# Nanobody substitutions against a DUF2853 family protein

The target is a DUF2853 family protein: MADTDWSEDVKKYVPDADDNAIAGIVRHCGIALQSRDASLVSFTDKSELERVREKFLKKKLGLSMSDAELDGAIATIGDKLKDVRNKNRVTVYYLLADHFGKLSDFA

The starting nanobody, numbered sequentially along its chain: QVQLVESGGGLVQAGGSLRLSCAASGFKSRIGFYAWFRRAPGKEREFVAYITTSGVFTEYTDSVKGRFTISRDHAKNTVSLQMNSLRPEDTAVYYCAKGSNRYPSGYTYWGQGTRVTVSA

Computed backbone of the complex, before any changes:
């Protein structure tokens, strides 16, 4: 398995993205990044988006907003990436953490 | 030393345009929210717009939506505010700010301000 440069995809959207924050998100995703399907986020899969809301936004980031507000942010990311075929989990998580001001938690 | 330096203020007639610029220097990390706030004579400082590090998320106060655009230049590490269709009530000192989140209390670094005067 070649080392995937997850930062390359993040930097398509955030050219000056923080390498330490990316590394922290990569560490958070863990073994999911070794699987093609698990390394991507499907924005048409309700259970996938519920896991993003519950495990990443609520549990990891510690967010206490309503489900509707958290789902709205996830939908906003999905809309920003709608023309991208493969939506990398590291990139989605980076953008969500950026949106909620939680990137420093990973750096 | 960290620094935010605004430029681009001036006198403009109603209906005109100005572009404000904020140069950020000395920060160890570019992570954060960049925002413009303004303070009109005799009033409290109010939020105008913010943009996140990624540039993906922006928000504007209602009175400037459709007229103002916040943007980032990642190469120059600057944040700009394009102000179109200016009105006399936009007259204020405009401040660049950097902070940890989208809420006003999260902005801990501030520039000195640049004055915008919109004449009728």
């Amino acid at each position: 398995m070649a080392d995937t440069d997850w930062s390359e995809d993040v930097k398509k959207y955030v050219p000056d993205a923080d390498d330490n924050a990316i590394a922290g998100i990569v560490r958070h995703c863990g073994i999911a990044l070794q699987s093609r399907d698990a390394s991507l986020v499907s924005f048409t899969d309700k259970s996938e988006l519920e896991r993003v809301r519950e495990k990443f936004l609520k549990k990891k980031l510690g967010l206490s907003m309503s489900d509707a507000e958290l789902d709205g942010a996830i939908a906003t990311i999905g809309d920003k990436l709608k023309d991208v075929r493969n939506k990398n989990r590291v990139t989605v998580y980076y953008l969500l953490a950026d949106h909620f001001g939680k990137l420093s938690d990973f750096a | 030393q960290v620094q935010l330096v605004e430029s681009g203020g001036g006198l403009v007639q109603a209906g005109g345009s100005l572009r404000l610029s904020c140069a950020a220097s000395g920060f160890k990390s570019r992570i954060g929210f960049y925002a413009w706030f303004r303070r009109a004579p005799g009033k409290e400082r109010e939020f105008v717009a913010y943009i996140t590090t990624s540039g993906v998320f922006t928000e504007y106060t209602d009175s400037v939506k459709g007229r103002f655009t916040i943007s980032r230049d990642h190469a120059k590490n600057t944040v700009s505010l394009q102000m179109n269709s200016l009105r006399p009530e936009d007259t204020a000192v405009y401040y660049c700010a950097k902070g940890s989140n989208r809420y006003p209390s999260g902005y801990t670094y501030w520039g000195q301000g640049t004055r915008v005067t919109v004449s009728a």

Every structure and outcome here comes from computational prediction, with nothing measured at the bench.

Round 1. In the nanobody's CDR3, S100 only grazes target G101. What does S100->L do? Result: Predicted affinity is essentially unchanged, and the starting design remains the parent sequence. Leucine also just brushes G101, so its extra bulk seems to go unused, although binder T53 gains a hydrogen bond to target D98.

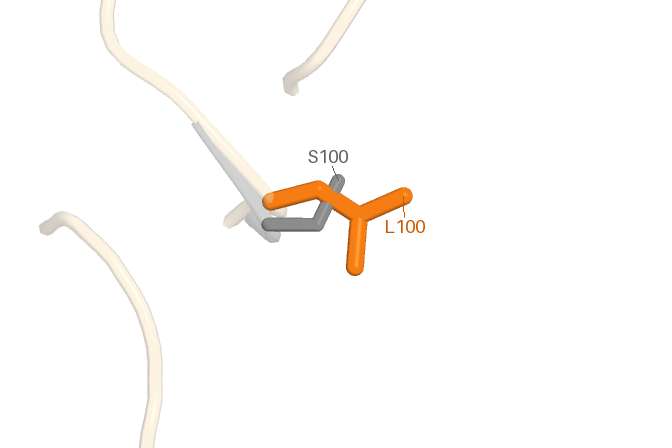
S100->L, with the old side chain gray and the new one orange; target residues, blue in close-ups, are too distant to be drawn here. These views use one predicted model apiece and draw its polar contacts as dashes; only those that persist from model to model count as bonds in the text.

Round 2. R102 in CDR3 forms a salt bridge with target E69. How does R102->P fare? Result: Predicted affinity decreases. The variant has no reliable modelled pose. Proline cannot pair with glutamate and also restricts the loop backbone, and either effect could contribute.

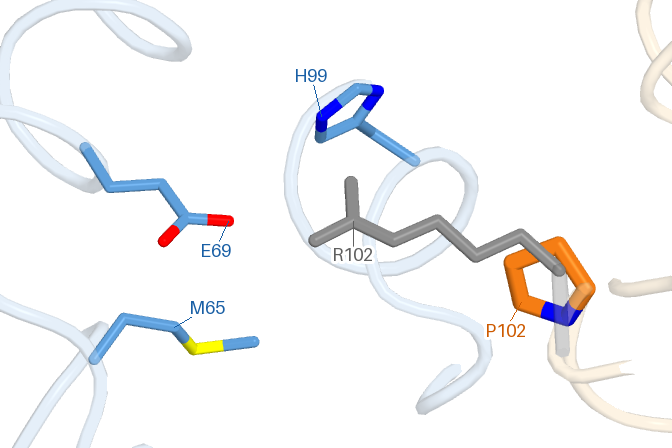
R102->P laid onto the parent's pose, with target M65, E69 and H99.

Round 3. R102->T replaces the same partner of target E69 with a small polar residue. What follows? Result: Predicted affinity is lower than the parent's, and the binding pose is uncertain. Threonine lacks proline's backbone constraint, so the likely common cause is the loss of arginine's charge and reach.

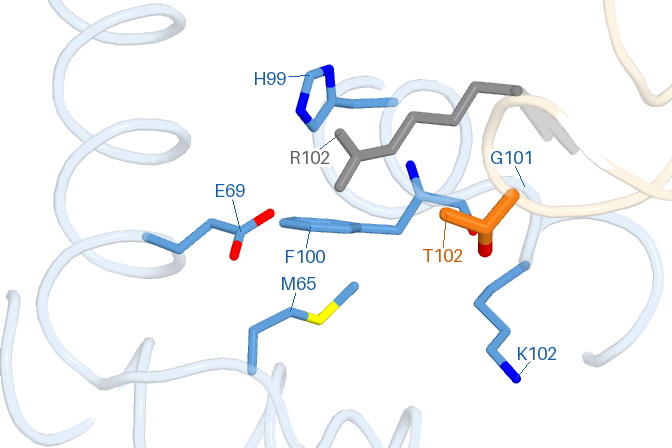
R102->T laid onto the parent's pose, with target M65, E69, H99, F100, G101 and K102.

Round 4. S29 in CDR1 makes marginal contact with target D18. What is the effect of S29->T? Result: Predicted affinity holds about level, so the parent sequence keeps serine. Threonine forms a hydrogen bond with D18, but this may do little more than replace a bond to water.

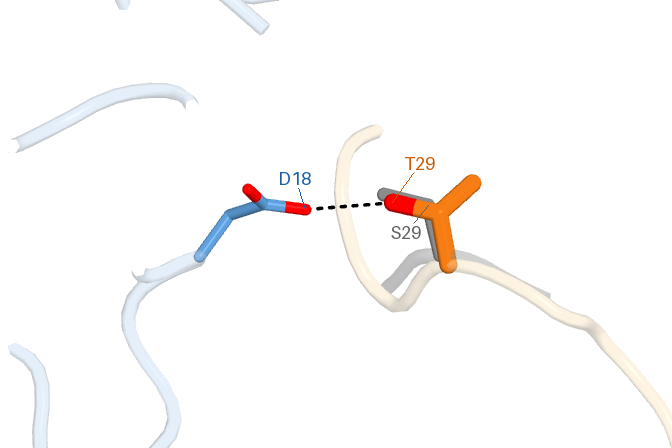
S29->T beside target D18.

Round 5. F33 in CDR1 rests against target G101, a loop residue. What happens with F33->L? Result: Predicted affinity decreases, and the nanobody cannot be placed with confidence. Glycine leaves its backbone accessible, and a flat ring may cover that surface better than branched leucine does.

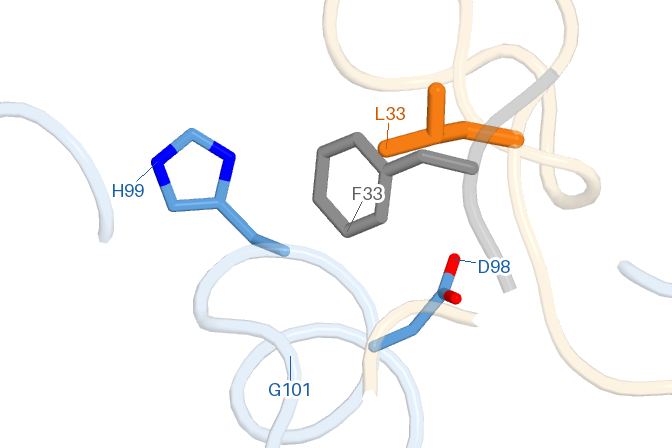
F33->L with target D98, H99 and G101.

Round 6. R30 in CDR1 lies against target D16 and forms a salt bridge with it. How does R30->W compare? Result: The variant has lower predicted affinity and no dependable pose. Tryptophan offers bulk but no positive charge, which probably suits this acidic target loop poorly.

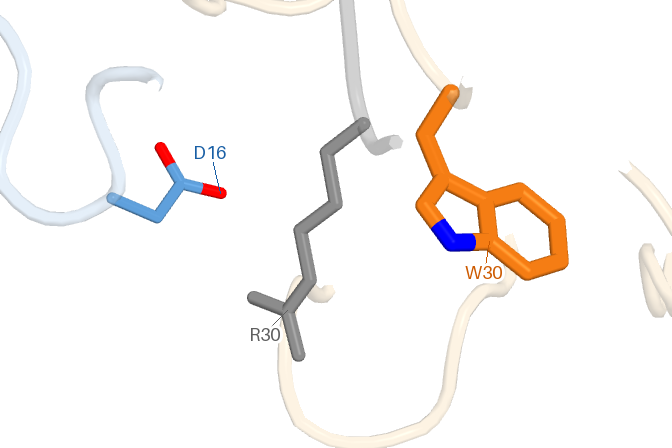
R30->W beside target D16.

Round 7. F57 in CDR2 nestles against T76, I77, L95 and H99, all in target helices. What does F57->N do? Result: Predicted affinity decreases. No trustworthy pose emerges, but a small polar amide is plausibly a poor match for the hydrophobic side chains of I77 and L95.

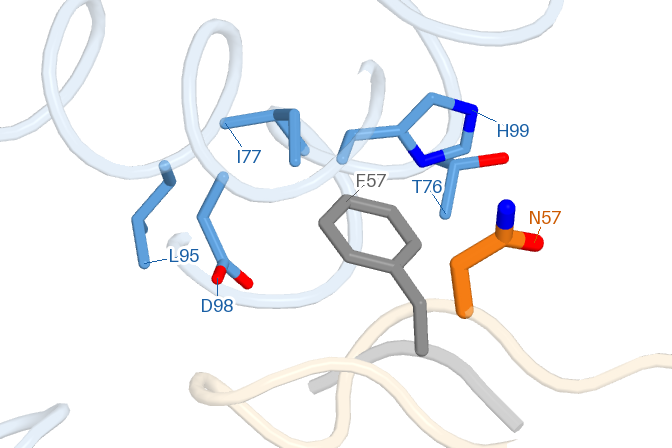
F57->N with target T76, I77, L95, D98 and H99.

Round 8. F57->S puts a short, hydroxyl-bearing side chain where the ring meets that same helical patch. What is the outcome? Result: Predicted affinity is lower, with the complex left ill defined. Serine is probably too small and too polar to replace the ring's packing.

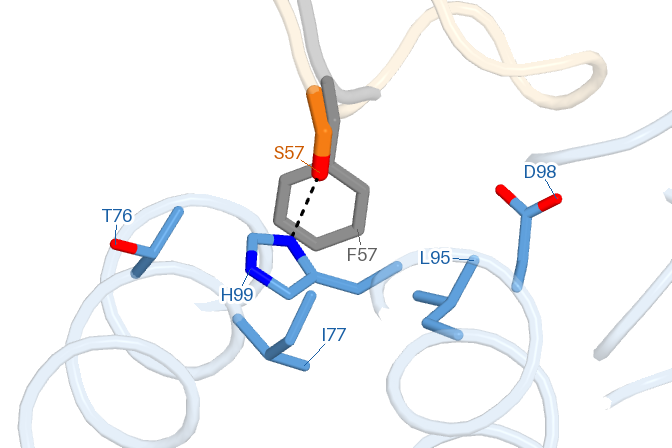
F57->S with target T76, I77, L95, D98 and H99.

Round 9. F57->T offers the same patch a methyl group as well as a hydroxyl. How does it fare? Result: Relative to the parent sequence, predicted affinity decreases. The pose is again unreliable, and one methyl group apparently cannot stand in for a broad nonpolar ring.

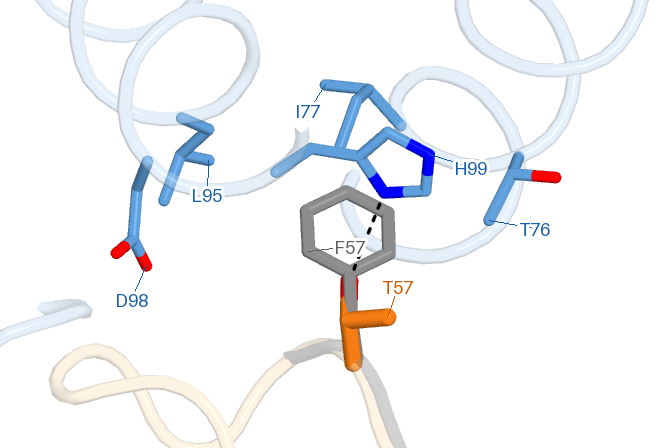
F57->T with target T76, I77, L95, D98 and H99.

Round 10. S54 in CDR2 touches target V14 and makes both backbone and side-chain hydrogen bonds with target D98. What comes of S54->A? Result: Alanine gives lower predicted affinity and no convincing pose. The substitution removes only the hydroxyl, which suggests that its bond to D98 matters.

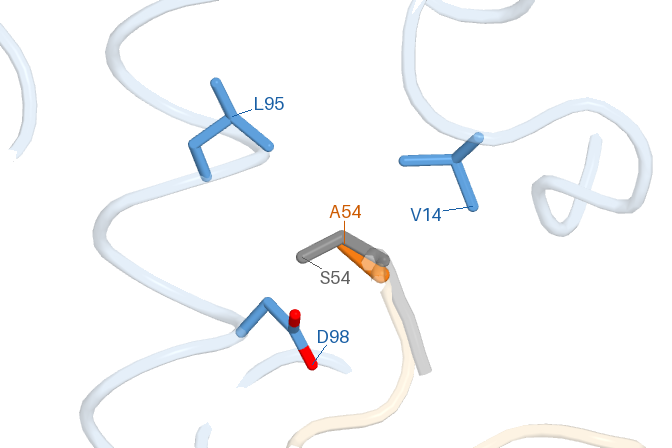
S54->A with target V14, L95 and D98.

Round 11. F33->M exchanges the CDR1 ring on target G101 for a flexible nonpolar chain. What happens? Result: Predicted affinity decreases, and the starting design is still the parent sequence. The new contacts cannot be read reliably. Since leucine and methionine both fall short, aromatic shape seems to matter here beyond hydrophobicity alone.

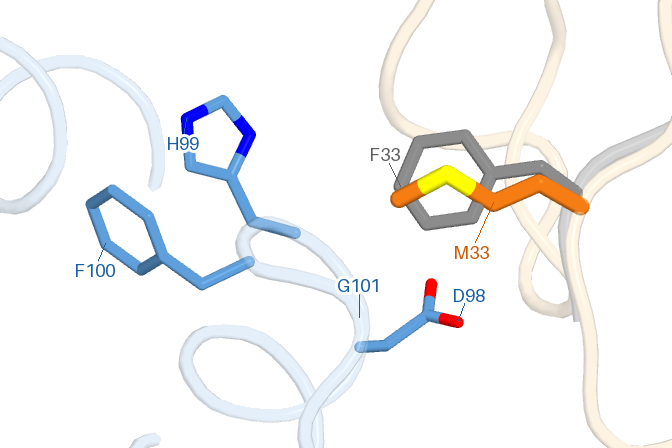
F33->M with target D98, H99, F100 and G101.

Round 12. I31 in CDR1 sits against target D18 and L103. What does I31->F do? Result: Predicted affinity increases greatly, and this variant becomes the parent sequence. Phenylalanine keeps both contacts and extends to target A21, S104 and A107, probably filling space that isoleucine leaves open. Elsewhere in the binder, R30 moves its salt bridge from target D16 to D18 and hydrogen-bonds to the D16 backbone, while F33 gains contact with target F100. Binder T52 loses its hydrogen bond to target D98, and S54 its contact with target V14.

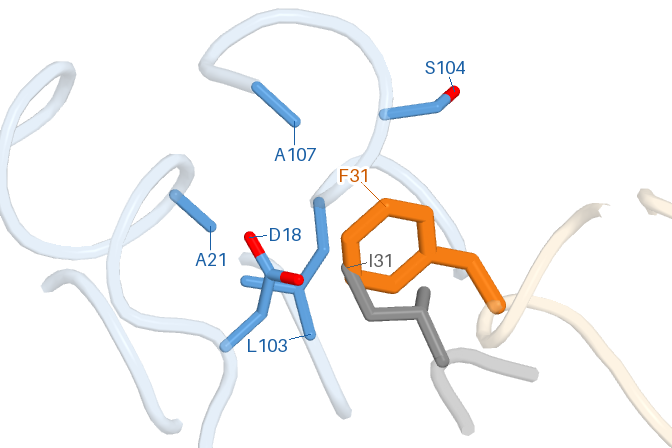
I31->F with target D18, A21, L103, S104 and A107.

Round 13. In the new parent sequence, binder F57 contacts target T76, I77, K80, L95, D98 and H99. How does F57->L, which keeps the position nonpolar, compare? Result: Predicted affinity is much lower, and the model settles on no clear pose. Together with the three polar replacements, this suggests that the patch needs the ring's size and shape as well as its hydrophobicity.

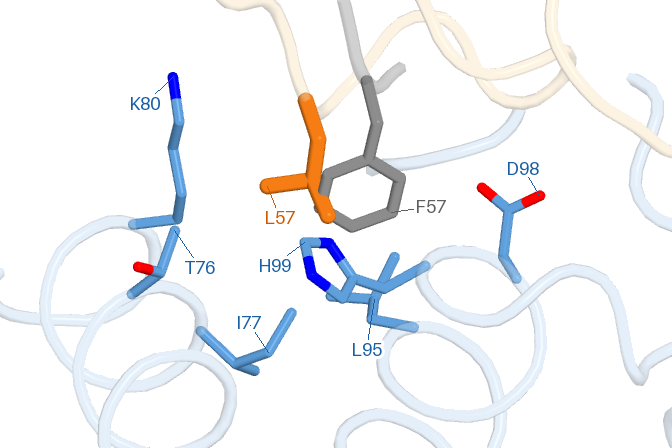
F57->L with target T76, I77, K80, L95, D98 and H99.

Round 14. Binder F31 lies against target D18, A21, L103, S104 and A107. What follows when F31->Y adds a hydroxyl to the ring? Result: Predicted affinity decreases sharply, so F31 stays. Tyrosine hydrogen-bonds to D18 and still touches L103 and S104, but loses A21 and A107. Binder R30 and H74 gain packing against target D18 and D16, respectively. The hydroxyl may keep the ring from seating against the two alanines, at a cost the new contacts do not repay.

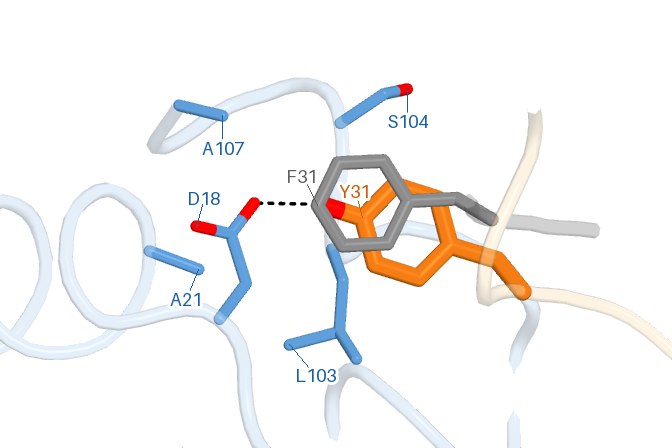
F31->Y with target D18, A21, L103, S104 and A107.

Round 15. T52 in CDR2 now has only glancing contact with target D98. What is the effect of T52->S? Result: Predicted affinity is higher, and S52 joins F31 in the parent sequence. Serine hydrogen-bonds to D98. Binder T53 gains a backbone hydrogen bond to D98 and contact with target L103, and S54 again touches target V14. Meanwhile, binder R30 and H74 lose their hydrogen bonds to target D16, and F33 loses contact with target F100. Removing the methyl group may let CDR2 fit more closely around the aspartate.

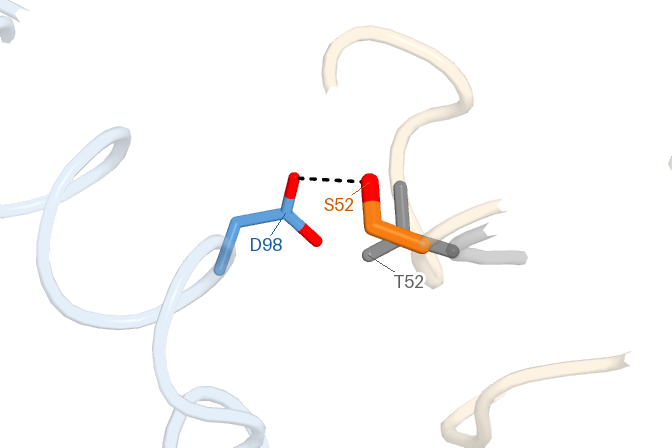
T52->S beside target D98.

Round 16. Y34 in CDR1 has no consistent contact with the target. What does Y34->M do? Result: Predicted affinity increases, and the substitution is carried forward. Methionine makes no lasting target contact either, so the contacts do not explain the gain.

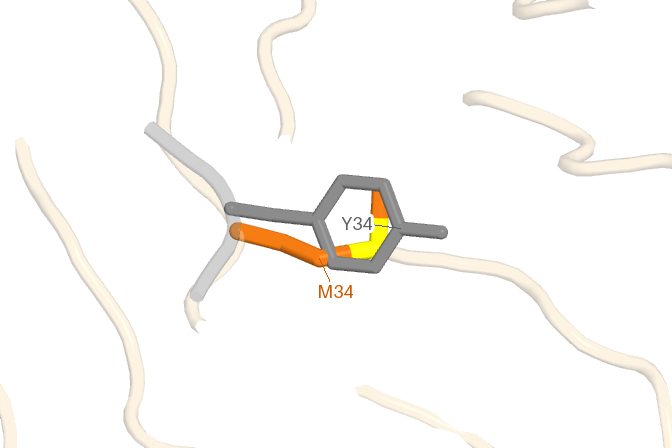
Y34->M, with no target residue near enough to be drawn.

The best design of the series combines I31->F, T52->S and Y34->M, and has a confidently modelled interface and much higher predicted affinity than the start: QVQLVESGGGLVQAGGSLRLSCAASGFKSRFGFMAWFRRAPGKEREFVAYISTSGVFTEYTDSVKGRFTISRDHAKNTVSLQMNSLRPEDTAVYYCAKGSNRYPSGYTYWGQGTRVTVSA

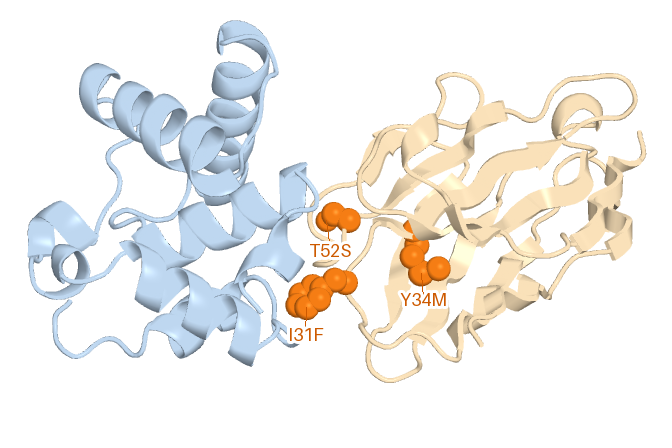
The final complex, with the target pale blue, the nanobody pale orange and the side chains that differ from the start as orange spheres.

Against this target, the predictions favor phenylalanine at three binder positions. F57 covers the helical patch around target I77 and L95, F31 lies against target D18, L103, S104 and A107, and F33 rests on target G101. They disfavor small polar residues or leucine at 57, leucine or methionine at 33, and isoleucine or tyrosine at 31.

The predictions also favor suitable partners for the target's acidic residues. Small hydroxyl-bearing side chains, binder S52 and S54, hydrogen-bond to target D98, supported by a backbone bond from T53. Binder R102 pairs with target E69 and, in the final complex, also bonds to target H99, while binder Y103 bonds to E69. Removing the hydroxyl at 54 or the arginine at 102 lowers predicted affinity. Arginine is preferred to tryptophan at 30, although its salt bridge is not among the final contacts, and methionine is preferred to tyrosine at 34 for reasons that remain unclear. An added hydrogen bond is not enough by itself to raise predicted affinity, as T29 shows, and Y31 cautions against trading ring packing for one.